The target is the bacterial NADH-quinone oxidoreductase subunit NuoE: MSDRNEKFEKLAQVIQDHKEQKGALMPVLQEAQNIFGCVSEDVQKVIAEGLGVTLSEVYGVATFYSQFSLQPKGKYVCGVCLGTACYVKGSQAVLDKLCEELEINAGDTTKDGKFTVQATRCLGACGLAPVMMINDDVFGRLTPAEIPGILEKYKAM

The starting design is a 63-residue helical minibinder: SLEEEEWELMEEFRRRFKSFVRRIEGRDIEELKKKEWFREAYEENMEMERRLFKLYLKIKRNQ

Co-folded model of the target and the binder:
Amino acid sequence: MSDRNEKFEKLAQVIQDHKEQKGALMPVLQEAQNIFGCVSEDVQKVIAEGLGVTLSEVYGVATFYSQFSLQPKGKYVCGVCLGTACYVKGSQAVLDKLCEELEINAGDTTKDGKFTVQATRCLGACGLAPVMMINDDVFGRLTPAEIPGILEKYKAM
Amino acid sequence: SLEEEEWELMEEFRRRFKSFVRRIEGRDIEELKKKEWFREAYEENMEMERRLFKLYLKIKRNQ
Repeated sequence: MSDRNEKFEKLAQVIQDHKEQKGALMPVLQEAQNIFGCVSEDVQKVIAEGLGVTLSEVYGVATFYSQFSLQPKGKYVCGVCLGTACYVKGSQAVLDKLCEELEINAGDTTKDGKFTVQATRCLGACGLAPVMMINDDVFGRLTPAEIPGILEKYKAM
Repeated sequence: SLEEEEWELMEEFRRRFKSFVRRIEGRDIEELKKKEWFREAYEENMEMERRLFKLYLKIKRNQ
């Protein structure tokens, strides 16, 4: 039996354990992220069917909160906040510079598997706008000019 | 349910945020800050983000 089949068996058990709870989508998505490393489309379909919710609802939650990813994450996950405060303070330019430096689009992982870039919603960190996180490291009040220097620290690892 | 309320608010926020971005894209933010519609839309979006975060925390805490 393949490793992926075992993961879907675990997911089925998680869904069964939460099926009678109100608000089951969030904890099931959290466990799916832990099991699979990402919440890919096939995982989303199983969750939607198992909990009796639409695929659109599953996708909407999975794409709104930064703890979920739709594809496997690289070694360093760079999340640029595009919430209202961050956007107004120029976070798109920060995201664009990050993508330029890493030669990938938002949502992608670099070919060497080191960096994933994603746009996120900063939950509770709006006072630091523009905000970027690299794994657990938080960088606030950013300008695009700072991006190359920040990345050099992680590229040497 | 709380999930239904969160989904409806999230969908409404996505629509409003897209409209907000389209209205401000390419414009001088400092000039926009002087306009009443900008201040109102900004604060409405910020309030919706706060509500979504509170709902997220309630759902996570109850699970």

The site on the target takes in three stretches. Target M26 and P27 lie near the two ends of the binder. Target G60, V61, F64 and Y65 meet the binder's first helix, with the third helix alongside. Target T84, A85, Y87 and V88 face a largely hydrophobic cluster from both helices, with target L123 on a nearby loop. All structures and binding outcomes here are computed predictions, not measurements. Each mutant is made from, and compared with, the best design so far, called the template.

What is the predicted consequence of R14Y for target engagement? Much stronger engagement is expected. In the binder's first helix, R14 lies against target G60 and hydrogen bonds to its backbone and to target T63. Tyrosine gives up those bonds and covers target G60, V61 and F64, plausibly because a flat ring suits the surface left open by glycine. The pose also shifts: binder W7 leaves target E57 for M26, P27 and Q30, while binder E6 loses its hydrogen bond to target Y65. The gain may therefore extend beyond the ring itself. R14Y enters the template.

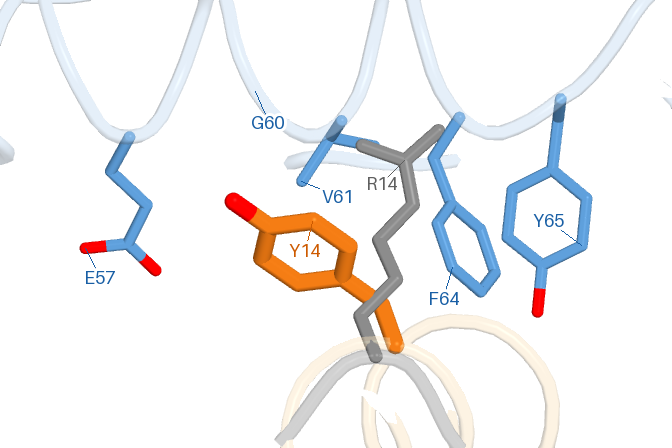
R14Y near target E57, G60, V61, F64 and Y65, with the old binder laid onto the new pose, the old side chain gray, the new one orange and target residues blue. In every panel, a dashed line is a polar contact in that particular model; the text goes by what most predictions agree on, which may be fewer bonds.

What happens to modeled binding in the F38D mutant? It likely goes down sharply. F38, in the binder's third helix, only grazes target V88, and aspartate keeps no lasting contact with the target. So light a contact hardly explains the loss. The ring may also support the binder's own hydrophobic packing, where a short, charged side chain would fit poorly. F38 stays.

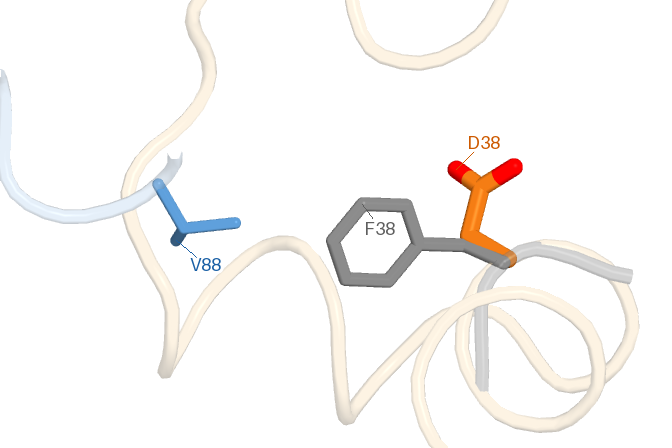
F38D beside target V88.

Is the Y56E mutant predicted to bind the target worse? No, better. In the template, third-helix Y56 just brushes target S66, whereas glutamate lightly meets target Y65 and Q67. Binder L52 gains contact with target Y65, and binder F17 loses target G83. A smaller, charged residue may sit more comfortably beside this partly polar loop, though these faint contacts do not settle the reason. The template now carries R14Y+Y56E.

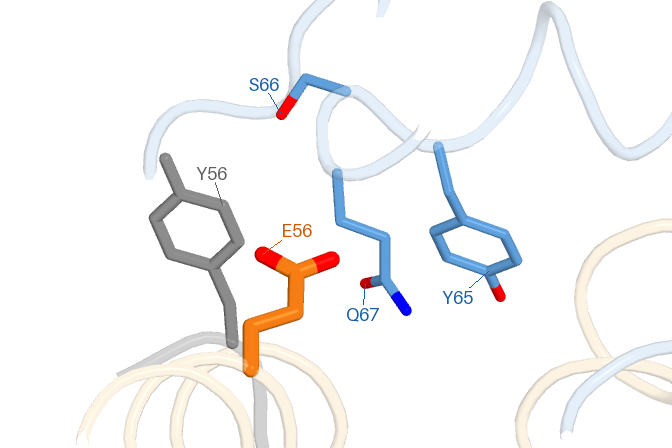
Y56E with target Y65, S66 and Q67.

What should F53V do to target engagement? No real change is predicted. Both phenylalanine and valine at this third-helix position rest against target L123, so a smaller hydrophobic group seems sufficient. Binder L52 loses its contact with target Y65 at no evident cost. The template keeps F53.

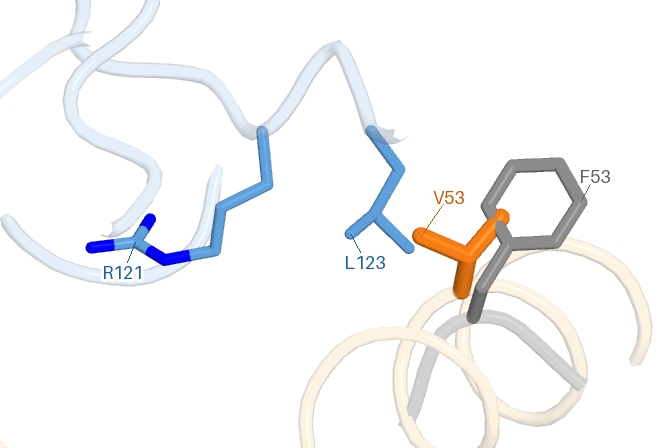
F53V with target R121 and L123.

Where does predicted binding go in the Q63N mutant? It likely stays put. The binder's last residue skims target Q30 and N34 whether it is glutamine or asparagine. Shortening an amide side chain at the fringe of the site appears to matter little, and the mutation is not kept.

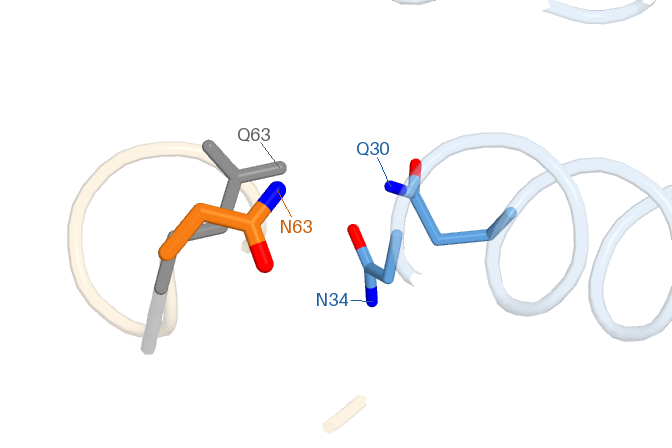
Q63N near target Q30 and N34.

Is the E4K mutant expected to bind worse? No, about equally. E4, at the start of the binder's first helix, leans on target Q21, and lysine touches it more lightly. That partner is uncharged, which may be why reversing the charge is tolerated. E4 remains.

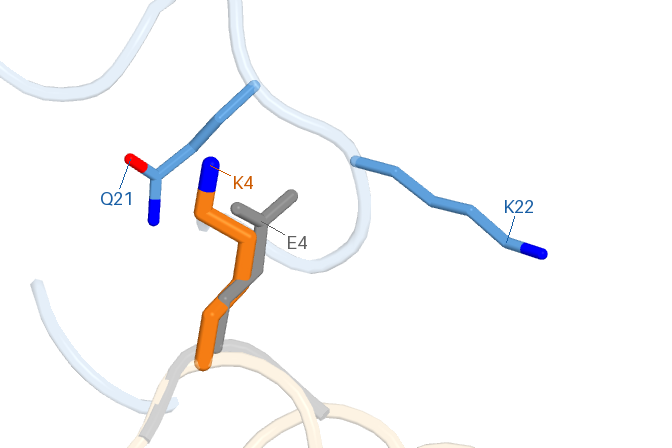
E4K beside target Q21 and K22.

What consequence does Y42M have for modeled engagement? Probably none. From the binder's third helix, Y42 covers target T84, A85 and V88. Methionine lets go of A85 but holds the other two, suggesting that a flexible nonpolar chain can supply most of what the ring offers. The template is unchanged.

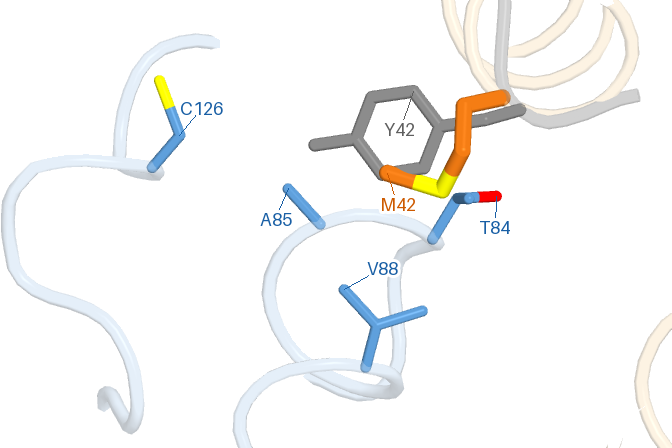
Y42M with target T84, A85, V88 and C126.

What happens to binding in the F20L mutant? It is predicted to go down. F20, in the binder's first helix, spans target T84 and V88, while leucine scarcely reaches T84. Binder F17 also trades target T84 for L82, and two polar links disappear, binder N45 to target T84 and binder R15 to target E57. Leucine is hydrophobic too, but seems too small to fill this space. F20 is retained.

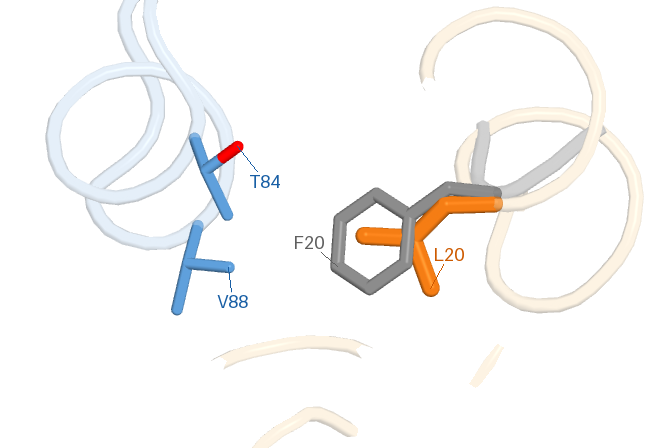
F20L with target T84 and V88.

Does the I29L mutant bind worse in the predictions? No, about equally. Position 29, in the binder's second helix, contacts target V88 with either isomer. Nonpolar contact probably counts for more here than where the side chain branches. The salt bridge from binder R15 to target E57 is lost again, this time without apparent penalty. I29 stays.

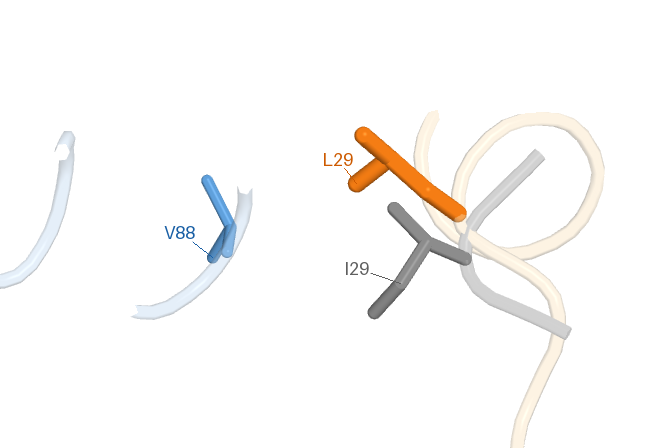
I29L next to target V88.

How should R50M affect target engagement? It is expected to be unchanged. R50, in the binder's third helix, makes glancing contact with target L123, and methionine settles against it more fully. A nonpolar chain is a natural partner for leucine, but the closer fit brings no clear advantage and is not adopted.

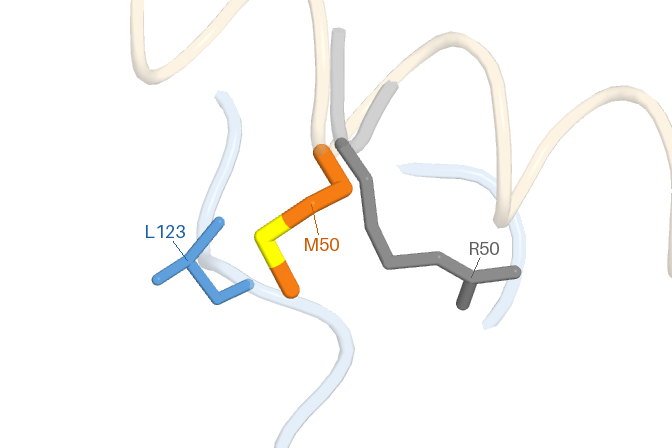
R50M next to target L123.

What becomes of predicted binding in the Y14W mutant? It likely falls a long way. Tryptophan keeps the tyrosine's contacts with target G60, V61 and F64 and adds target E57. Elsewhere, binder W7 loses target Q30, binder E8 loses target K22, and binder N45 loses its hydrogen bond to target T84. One reading is that tyrosine fits this surface, whereas the larger double ring disturbs how the first helix sits. The template keeps Y14.

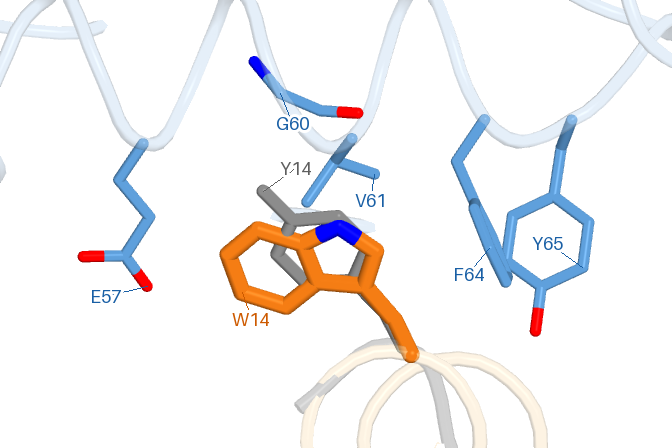
Y14W with target E57, G60, V61, F64 and Y65.

Is the W7M mutant predicted to bind the target worse? Yes, far worse. Methionine reaches the same target residues as this first-helix tryptophan: M26, P27 and Q30. Its neighbors rearrange, however, with binder M10 gaining target Q67 and F68 and binder E8 losing target K22. The hydrogen bond from binder N45 to target T84 also goes. A broad, rigid ring may cover this patch and steady the helix as a thin chain cannot. W7 remains.

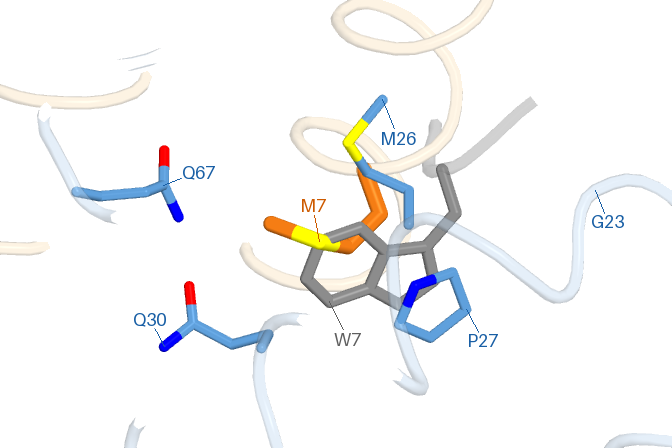
W7M with target G23, M26, P27, Q30 and Q67.

What does I59H mean for computed engagement? Probably weaker engagement. I59, late in the binder's third helix, lightly touches target Q30 and Q67, while histidine finds no stable partner. Binder L52 loses target Y65, and binder N45 again loses its bond to target T84. The more polar ring may pack less well here, although the faint original contacts leave the cause uncertain. I59 is retained.

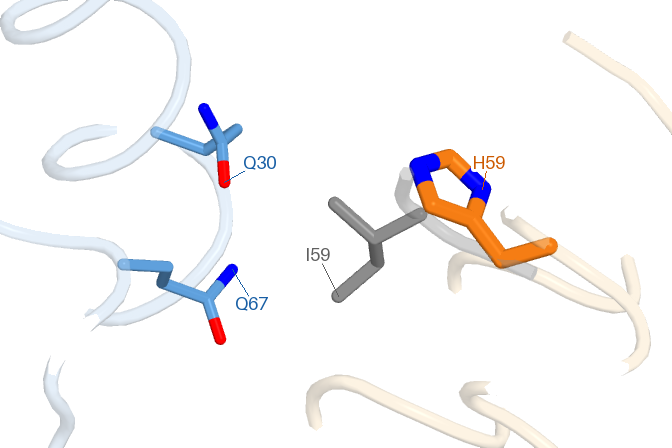
I59H near target Q30 and Q67.

What happens to modeled binding in the Q63T mutant? It likely holds steady. Threonine grazes target Q30 and N34 just as glutamine and asparagine do. The binder's tip seems indifferent among these polar residues, so Q63 stays.

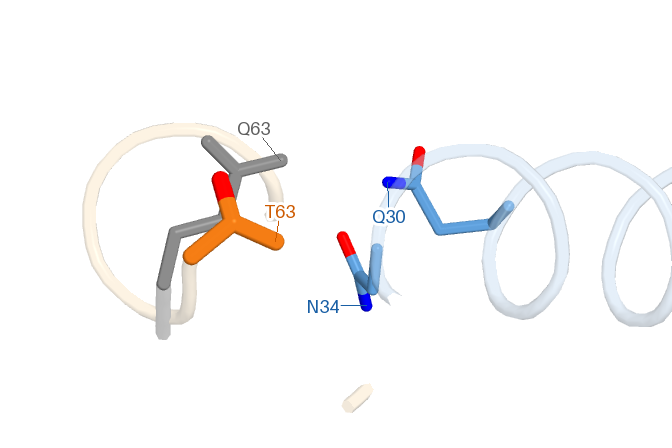
Q63T near target Q30 and N34.

Should the E4R mutant be expected to bind worse? No, about equally. Arginine keeps the glutamate's contact with target Q21 and adds a hydrogen bond to it, while binder I59 closes on target Q67. A bond at the rim may gain little because it replaces bonds to water. The mutation is left out.

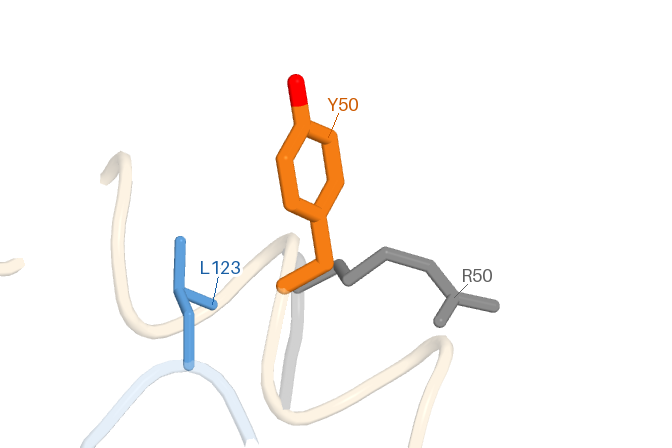
E4R beside target Q21 and K22.

What is the consequence of I29M for target engagement? No change is predicted. Methionine rests against target V88 as isoleucine and leucine do, supporting the idea that several medium-sized hydrophobic residues can serve at this second-helix position. The template keeps I29.

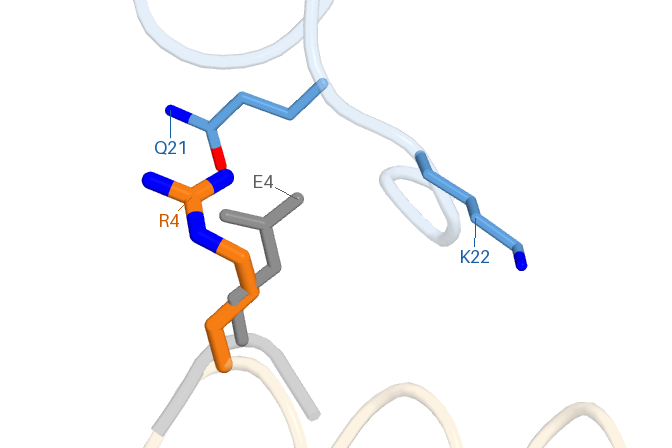
I29M next to target V88.

How does predicted binding respond in the R50Y mutant? It likely stays where it is. Like methionine, tyrosine turns the arginine's slight contact with target L123 into fuller packing, though binder R15 loses its salt bridge to target E57. Neither replacement helps, so extra coverage of this leucine appears to be worth little. R50 remains.

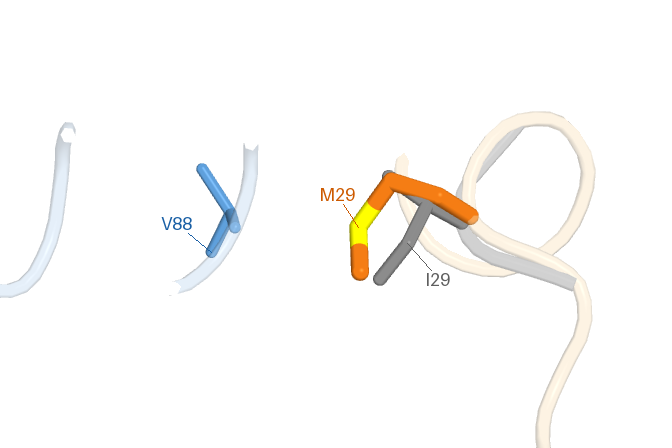
R50Y next to target L123.

Is the L52V mutant predicted to bind the target worse? No, better. Leucine and valine at this third-helix position both contact target Y65, and the differences lie elsewhere. Binder F17 regains target G83, binder E49 reaches target R121, and binder E56 lies more firmly against target Y65. The shorter side chain may let the helix settle closer while preserving its own nonpolar contact. L52V joins the template.

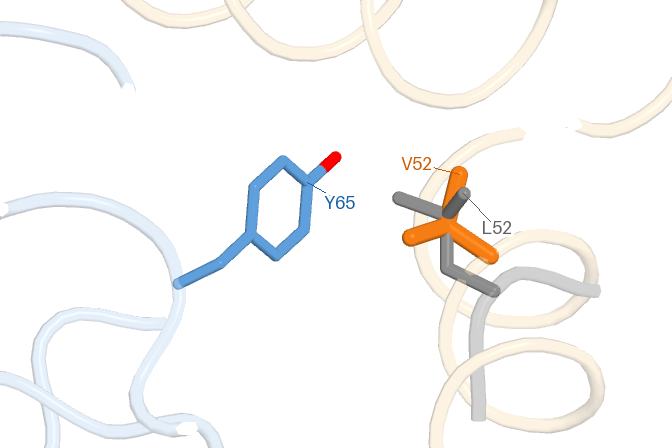
L52V beside target Y65.

The best design overall is R14Y+Y56E+L52V, predicted to bind far better than the start: SLEEEEWELMEEFYRRFKSFVRRIEGRDIEELKKKEWFREAYEENMEMERRVFKLELKIKRNQ

Its interface is modeled with confidence and includes a salt bridge between binder E56 and target R121, a further reason glutamate may suit that position.

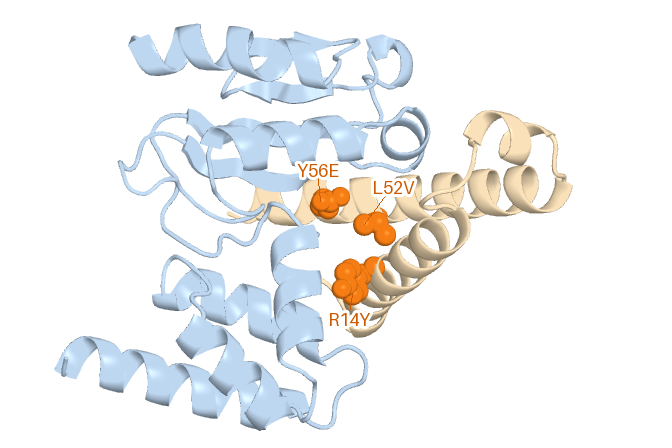
The whole final complex, with the target pale blue, the binder pale orange and the side chains from R14Y+Y56E+L52V as orange spheres.

The predictions favor a binder whose first helix presents well-fitted aromatic rings to all three stretches of the site. That means tryptophan at 7 against target M26, P27 and Q30, tyrosine at 14 over target G60, V61 and F64, and phenylalanine at 20 across target T84 and V88. In the third helix they favor phenylalanine at 38, a compact valine at 52 against target Y65, glutamate at 56 near target Y65 and R121, and isoleucine at 59. Binder F13 and F17 also contact target F64, and binder E49 hydrogen bonds to target T84, but no mutant tests their importance.

Binder positions 29, 42 and 53 accept the hydrophobic alternatives tried, and the mutations at 4, 50 and 63 make little predicted difference. The changes to avoid are arginine or the bulkier tryptophan at 14, a slimmer side chain at 7 or 20, aspartate at 38 and histidine at 59. On this target, the predictions favor a side chain of the proper size and shape over one that simply touches more residues.